Scientist: The target is a core-binding (CB) domain-containing protein from Pseudomonadota, possibly just one domain of it.

Target sequence: MMLTNVVDAYLAKQRSLGARFESAEVLLRRFCRAMGNRDIGEVTPEAVAEFLQGKGSLSATWMLRYRVLSGLYRFAISRGYAASSPLPTTFPKAEGVRKNV

Starting nanobody: DVQLVESGGGLVQAGGSLRVSCAASGRTSDILITGWFRQAPGKEREFVAAIFVRGGSTYYADSVKGRFTISRDSAKNTVYLQMNSLKPEDTAVYYCAAFVDYPGGGSGYGDVFDYWGQGTQVTVSS

Predicted structure:
């Protein structure tokens, strides 16, 4: 099932339960654009880790993005759209010691 | 809901060691990450260490790297913080916290971690 269609189904379910989900929708649409036009089963752990990395250190933003994607993949697995989650089980590495500009 | 209870705090001399524990109960299967924080008198609460419940990957604040080790006993739903080479600057109330996986989590409303223990006092004398 295409990733965009899974995201659409997930967001529709959340709205039907009365949830306000506006900031999560923005992130999930960015995720779809970053992954490109592909089946959800083709999204790799490496691609997810790169998407989450941002500045590279553990941050509130990293944690919140992780939670949103975790919710998506729990939904997808429960519906049989995905066999497993590609989410990392390791923390992001801090950027190296100050680099040249 | 998740409940967290810290234990094992106390008084220890500089250079000594202490282990604090965080026992989790309730809906513990929702926990993705368990973390340790500390708050010294007159200071902001600061991050110390975190562990992924699955896989056991760890992350440390720079101030404690090489001295502190976070670990987990999955059979007991308990996370430990082993604190070695303790310094007076490590004196604080130590809190454990849980980051859970649920829809519509608490983004944008304060701390990212959802559940907090009451804290355990660690005092390092010089």
């Amino acid at each position: 099932m295409m990733l965009t269609n899974v995201v659409d189904a997930y967001l529709a379910k959340q709205r039907s339960l009365g949830a306000r989900f506006e900031s999560a929708e923005v992130l999930l649409r960015r995720f779809c654009r970053a992954m490109g036009n592909r089946d959800i089963g083709e999204v790799t752990p490496e691609a997810v880790a790169e998407f989450l990395q941002g500045k590279g250190s553990l941050s509130a933003t990293w944690m919140l993005r992780y939670r949103v994607l975790s919710g998506l993949y729990r939904f997808a697995i429960s519906r049989g759209y995905a066999a497993s989650s590609p989410l990392p089980t390791t923390f992001p590495k801090a950027e190296g010691v100050r680099k040249n500009v | 809901d998740v409940q967290l209870v810290e234990s094992g705090g106390g008084l220890v001399q500089a250079g000594g060691s202490l282990r604090v524990s965080c026992a989790a109960s309730g809906r513990t299967s929702d926990i993705l990450i368990t973390g340790w924080f500390r708050q010294a008198p007159g200071k902001e609460r600061e991050f110390v260490a975190a562990i992924f419940v699955r896989g056991g990957s760890t992350y440390y604040a720079d101030s404690v790297k090489g001295r502190f080790t976070i670990s987990r006993d999955s059979a007991k739903n308990t996370v430990y913080l082993q604190m070695n080479s303790l310094k007076p600057e490590d004196t604080a109330v130590y809190y454990c916290a849980a980051f859970v996986d649920y829809p519509g989590g608490g983004s944008g409303y304060g701390d990212v971690f959802d559940y907090w223990g009451q804290g355990t006092q660690v005092t390092v004398s010089s």

How does the nanobody sit?

Colleague: Numbering sequentially along each chain, its CDR3 lies along a target helix. Binder Phe99, Val112 and Phe113 gather around target Met63, while binder Asp114 and Asp101 form salt bridges with target Arg67 and Arg74, respectively. CDR2 covers the target loop from Thr89 to Phe91, and CDR1 meets target Met63, Tyr66 and Phe91. All structures and changes in binding here are computed, with no measurement to confirm them.

Scientist: What does Tyr102→Pro + Asp114→Val do? Tyr102 grazes target Arg67 and Arg74, and Asp114 pairs with Arg67.

Colleague: It is predicted to diminish binding sharply, and the model cannot place the mutant reliably. Valine cannot form the salt bridge and proline may distort CDR3, so either could be responsible.

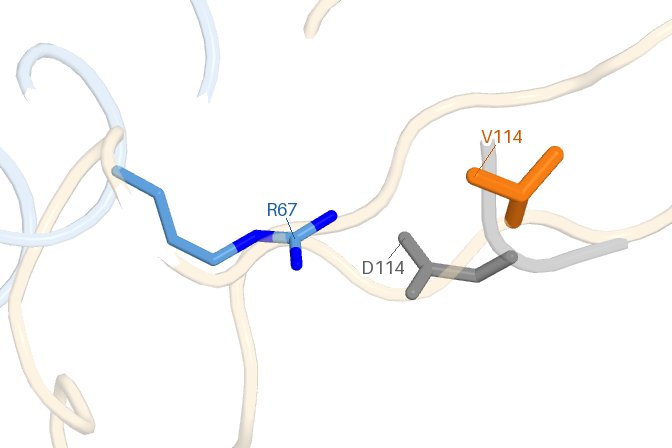
Asp114→Val near target Arg67, overlaid on the starting pose, with the old side chain gray, the new one orange and target residues blue. These views use one predicted model apiece and draw its polar contacts as dashes; only those that persist from model to model count as bonds in the text.

Scientist: And Gly110→Asp, at a CDR3 position with no lasting target contact?

Colleague: Predicted affinity is essentially unchanged. The aspartate finds no partner either, so we keep the starting design.

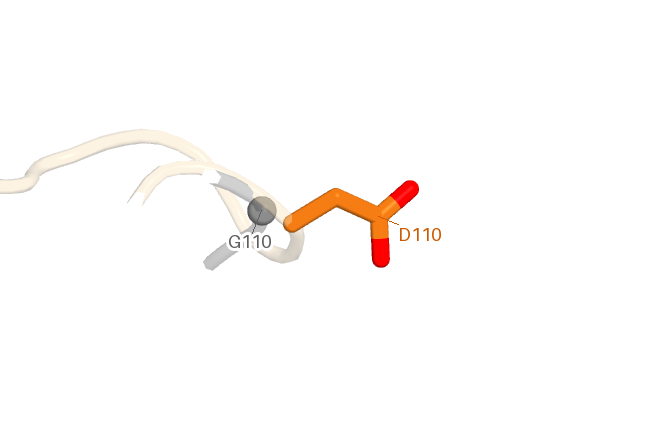
Gly110→Asp, with no target residue near enough to draw.

Scientist: Phe52 in CDR2 rests against target Trp62, Tyr66, Thr89, Thr90 and Phe91. What about Phe52→Asn?

Colleague: That is expected to reduce affinity. Asparagine hydrogen-bonds to the backbone of target Thr89 but gives up Trp62, Tyr66 and Thr90, and binder Ala50 loses target Phe91. A polar bond probably cannot repay the lost hydrophobic cover.

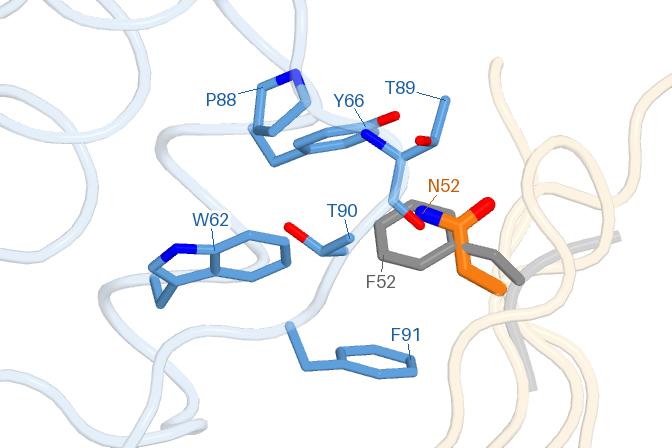
Phe52→Asn among target Trp62, Tyr66, Thr89 and Phe91.

Scientist: Binder Ser57 leans on target Thr90. How does Ser57→Leu fare?

Colleague: It comes out far behind in the prediction, with no dependable binding arrangement. A bulky, nonpolar side chain may fit poorly beside this loop's polar backbone.

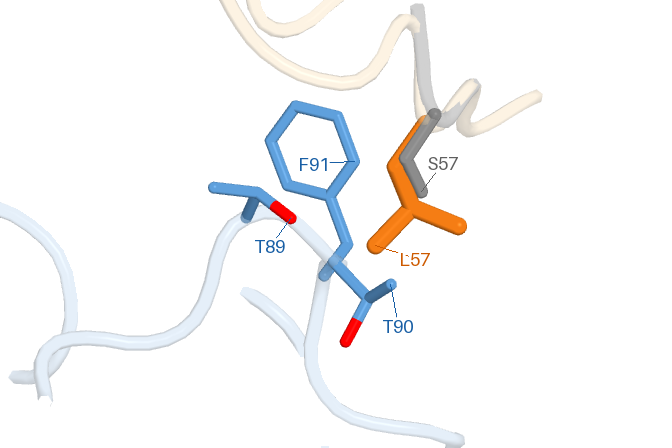
Ser57→Leu overlaid on the starting pose, beside target Thr89, Thr90 and Phe91.

Scientist: Take Ile33→Ser + Tyr102→Arg. Ile33 touches target Met63 and Phe91, and Tyr102 skims target Arg67 and Arg74.

Colleague: This mutant is much less likely to bind, by the model, and its placement is uncertain. Serine removes hydrophobic bulk, while arginine brings positive charge toward the target's arginines. Both are plausible costs, and the pair doesn't separate them.

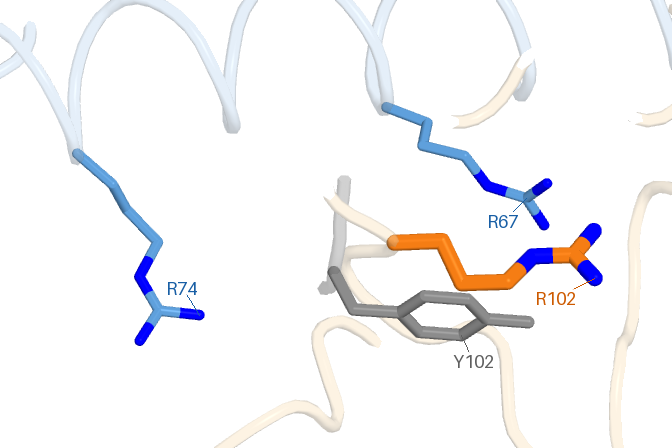
Tyr102→Arg near target Arg67 and Arg74.

Scientist: What of Ile51→Val, where the isoleucine only brushes target Phe91?

Colleague: The prediction hardly moves. Valine is just as marginal there, so the missing methyl group seems unimportant.

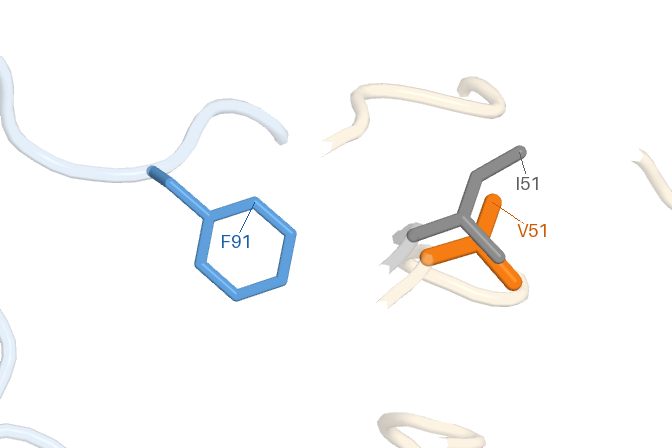
Ile51→Val near target Phe91.

Scientist: Gly105 sits at the fringe of target Arg67. Does Gly105→Ser matter?

Colleague: It comes out level in the prediction. The pose shifts, but serine still makes only glancing contact with that arginine.

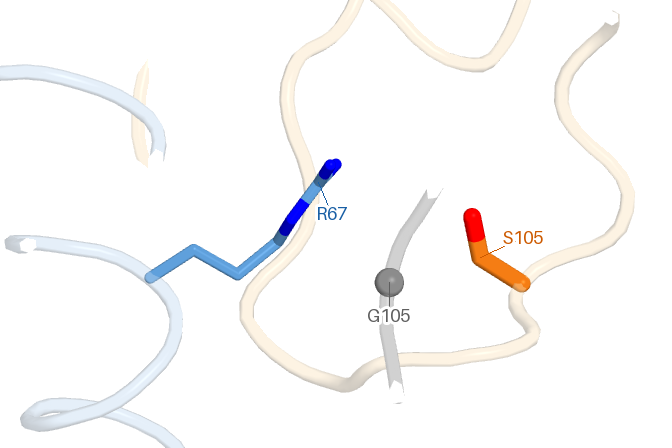
Gly105→Ser near target Arg67, with the old binder overlaid on the new pose.

Scientist: And Thr58→Met? The threonine has only slight contact with target Phe91.

Colleague: Expected affinity stays about the same. Methionine engages Phe91 no further, so its extra length apparently goes unused.

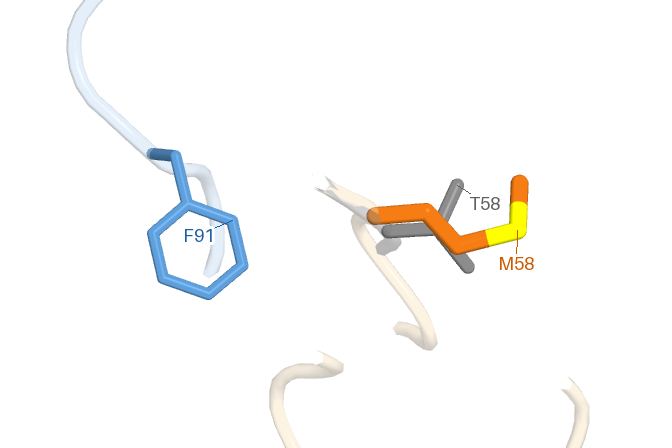
Thr58→Met near target Phe91.

Scientist: Consider Leu32→Glu + Gly104→Val. Leu32 lies against target Tyr66, and Gly104 has no steady partner.

Colleague: The pair is predicted to diminish binding. Glutamate hydrogen-bonds to Tyr66, binder Phe99 also reaches that ring, and valine grazes target Arg67. Replacing a hydrophobic contact with a charge may be costly, or valine may restrict CDR3. We stay with the starting design.

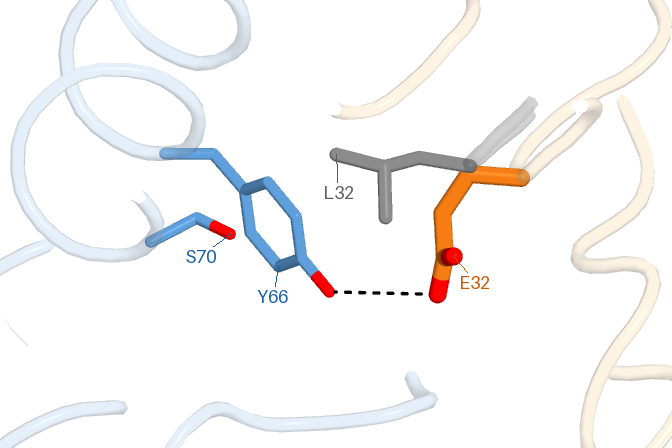
Leu32→Glu beside target Tyr66 and Ser70.

Scientist: How about Ala50→Pro + Ser57→Thr? Those binder residues touch target Phe91 and Thr90, respectively.

Colleague: That mutant comes out behind in the prediction. Both contacts persist in a shifted pose, threonine bonds to the backbone of target Thr89, and binder Tyr109 reaches target Leu64. These gains don't explain the decline. Proline might strain its strand, but its effect isn't isolated.

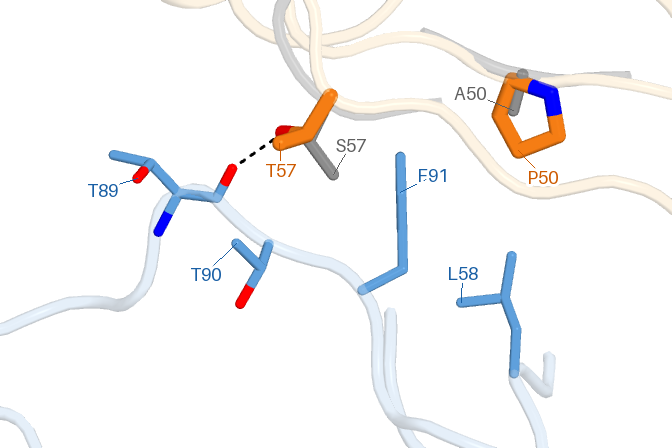
Ala50→Pro + Ser57→Thr near target Leu58, Thr89, Thr90 and Phe91.

Scientist: What happens with Ser57→Asp, at that same contact with target Thr90?

Colleague: It is expected to enhance affinity and becomes the working design. Aspartate keeps Thr90, adds contact with target Phe91 and hydrogen-bonds to its backbone. Binder Tyr59 also gains a bond to the backbone of target Leu58. A short hydrogen-bond acceptor seems to suit this loop edge in a way leucine cannot.

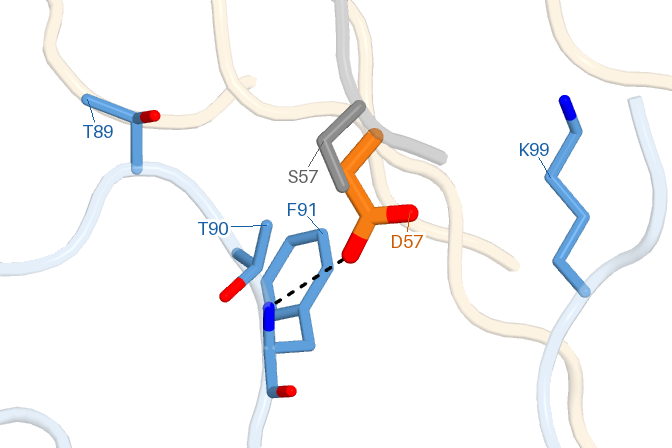
Ser57→Asp with target Thr89, Thr90, Phe91 and Lys99.

Scientist: Now Val100→Ala + Asp101→Gln. Val100's backbone bonds to target Arg67, while Asp101 bonds to target Ser70 and forms the salt bridge with Arg74.

Colleague: This mutant is more likely to bind, by the model, so both mutations join the working design. Alanine keeps the backbone bond. Glutamine gives up the salt bridge but still touches Arg74, and bonds to both Ser70 and the backbone of Arg67. Binder Leu32 and Pro103 now meet Arg67, and binder Phe99 meets target Leu64. The loops may settle more snugly on the helix, though neither mutation can take sole credit.

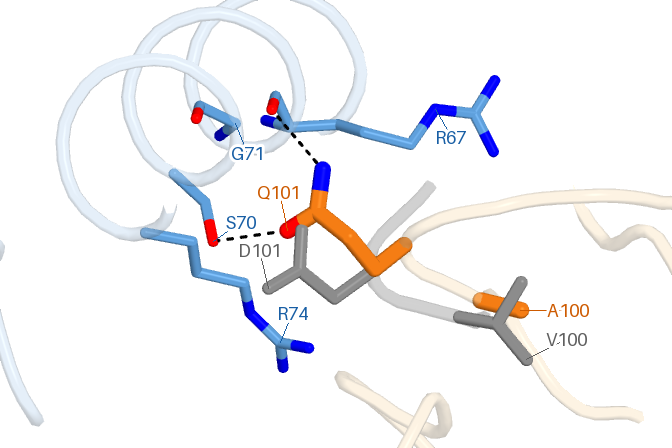
Val100→Ala + Asp101→Gln beside target Arg67, Ser70, Gly71 and Arg74.

Scientist: What about Tyr59→His + Gln101→His? Tyr59 touches target Ser57, Leu58 and Phe91, bonding to Leu58's backbone, and Gln101 has the helix contacts you just described.

Colleague: That is expected to reduce affinity. His59 retains target Leu58 and Phe91, His101 retains only Arg74, and neither keeps the hydrogen bonds. The pose shifts and binder Val112 gains a backbone bond to target Arg67, but the recent Leu32 and Phe99 contacts go. So does a salt bridge that the working design makes between binder Asp57 and target Lys93. Histidine probably has the wrong reach at one or both sites.

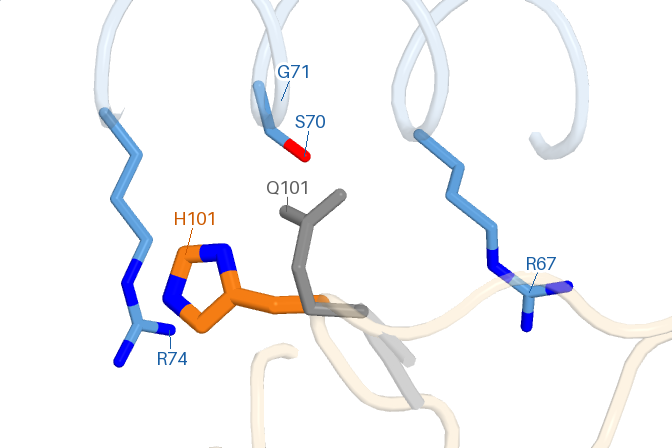
Gln101→His beside target Arg67, Ser70, Gly71 and Arg74.

Scientist: And Tyr59→Trp alone, starting from those same tyrosine contacts?

Colleague: Predicted binding is about even, so tyrosine stays. Tryptophan keeps target Ser57 and Phe91 and trades Leu58 for Gly56, while binder Phe52 picks up target Pro88. The gains and losses may simply cancel.

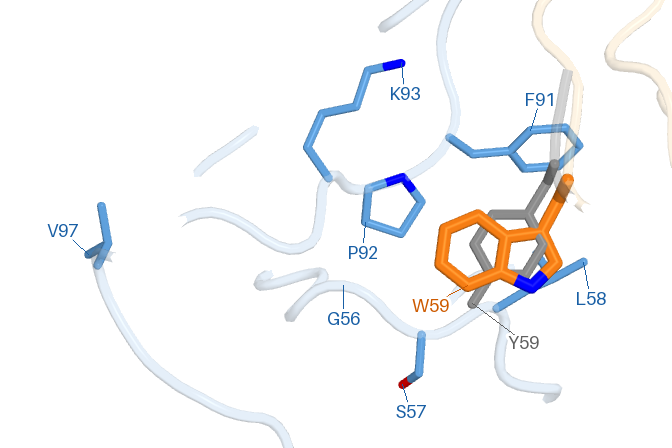
Tyr59→Trp near target Gly56, Ser57, Leu58 and Phe91.

Scientist: Take Phe52→Tyr + Gln101→Asp. Phe52 spans target Trp62, Tyr66 and the Thr89 loop, and Gln101 bonds to target Arg67 and Ser70.

Colleague: It falls far behind in the prediction, and no trustworthy pose emerges. Tyrosine's hydroxyl may crowd a hydrophobic site, and aspartate cannot donate hydrogen bonds as glutamine does. The starting design accommodates Asp101, though, so it isn't clearly the cause.

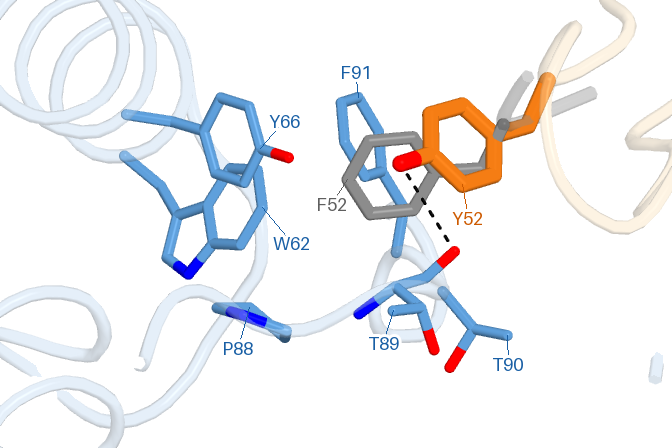
Phe52→Tyr among target Trp62, Tyr66, Thr89 and Phe91.

Scientist: What does Asp57→Ser + Gln101→Leu do? Asp57 engages target Thr90, Phe91 and Lys93, while Gln101 holds the helix at Arg67, Ser70 and Arg74.

Colleague: It is predicted to diminish binding greatly, leaving the model unsure where the nanobody sits. Serine undoes an earlier gain and leucine's side chain cannot hydrogen-bond, so both ends of the interface may loosen.

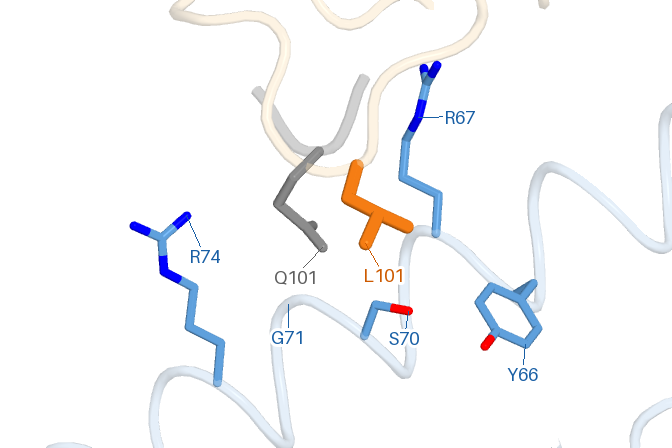
Gln101→Leu near target Arg67, Ser70 and Arg74.

Scientist: How does Phe52→Leu fare, in that site between target Trp62, Tyr66 and the Thr89 loop?

Colleague: It is predicted to boost binding and enters the working design. Leucine lets go of Trp62 but keeps target Tyr66, Thr89, Thr90 and Phe91, and binder Arg54 gains contact with target Ser85. Given the asparagine result, the site seems to need hydrophobic bulk but not a ring. The smaller leucine may let CDR2 sit closer.

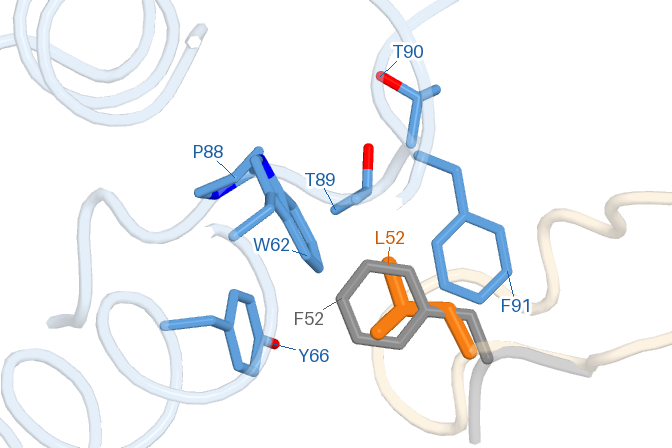
Phe52→Leu among target Trp62, Tyr66, Thr89 and Phe91.

Scientist: And Leu32→Ile + Tyr59→Trp? Leu32 now rests on target Tyr66 and Arg67, and Tyr59 on target Leu58 and Phe91.

Colleague: That mutant is far less likely to bind, by the model, which finds no convincing placement. Tryptophan was neutral earlier, so suspicion falls on isoleucine, whose branching near the backbone may fit badly. But position 52 has changed since, and tryptophan could behave differently now.

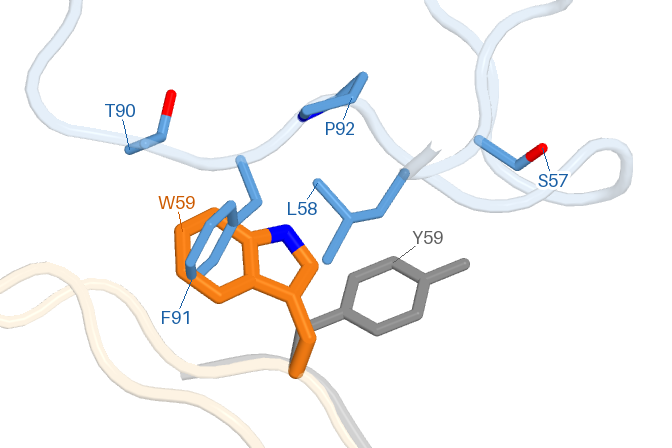
Tyr59→Trp overlaid on the working design's pose, near target Ser57, Leu58 and Phe91.

Scientist: What about Gln101→Leu by itself? Glutamine still bonds to target Ser70 and the Arg67 backbone, and touches Arg74.

Colleague: It is expected to reduce affinity severely. Leucine touches only Ser70 and makes neither hydrogen bond. As the sole mutation, it suggests that glutamine's polar tip matters, and it could account for much of the earlier loss alongside Asp57→Ser.

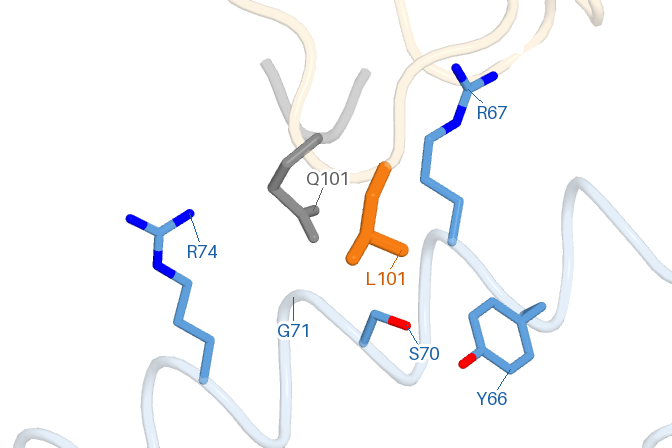
Gln101→Leu beside target Tyr66, Arg67, Ser70 and Arg74.

Scientist: Which design is best overall?

Colleague: The one carrying Phe52→Leu + Ser57→Asp + Val100→Ala + Asp101→Gln. It comes out far ahead of the start in the prediction, with a confidently modelled interface. In it, binder Ser29 and Asp30 engage target Arg74, and binder Arg54 bonds to the backbone of target Ser85 and Leu87.

Final sequence: DVQLVESGGGLVQAGGSLRVSCAASGRTSDILITGWFRQAPGKEREFVAAILVRGGDTYYADSVKGRFTISRDSAKNTVYLQMNSLKPEDTAVYYCAAFAQYPGGGSGYGDVFDYWGQGTQVTVSS

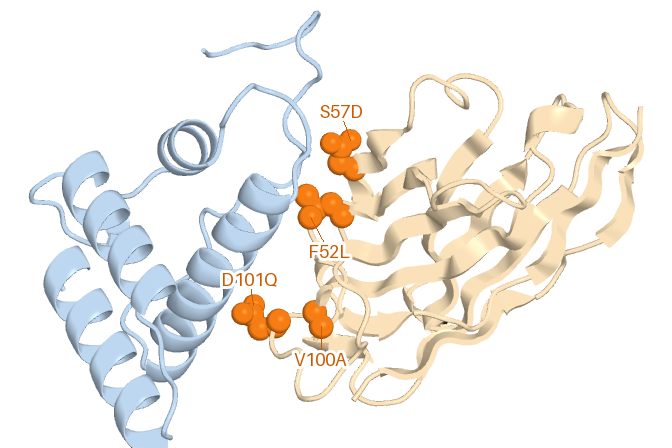
The final complex, with the target pale blue, the binder pale orange and the side chains that differ from the start as orange spheres.

Scientist: So what does this target want from a binder?

Colleague: The predictions favor a hydrophobic center with well-placed polar groups on either side. Binder Leu32, Ile33, Ala50, Leu52, Tyr59, Phe99, Val112 and Phe113 cover the patch around target Met63, Tyr66 and Phe91. At binder position 52, leucine is preferred to phenylalanine, and phenylalanine to asparagine. Position 57 favors aspartate, which meets the target's Phe91 backbone and Lys93. Position 101 favors glutamine, alongside Ala100, bonding to target Ser70 and the Arg67 backbone. Binder Asp30 and Asp114 balance target Arg74 and Arg67, though their contributions aren't isolated.

The clearest things to avoid are leucine at binder position 57 or 101 and asparagine at 52. Changes at 32, 33, 102 and 114, and proline at 50, call for caution, although they lose only in pairs. The substitutions at peripheral positions 51, 58, 105 and 110 make little predicted difference.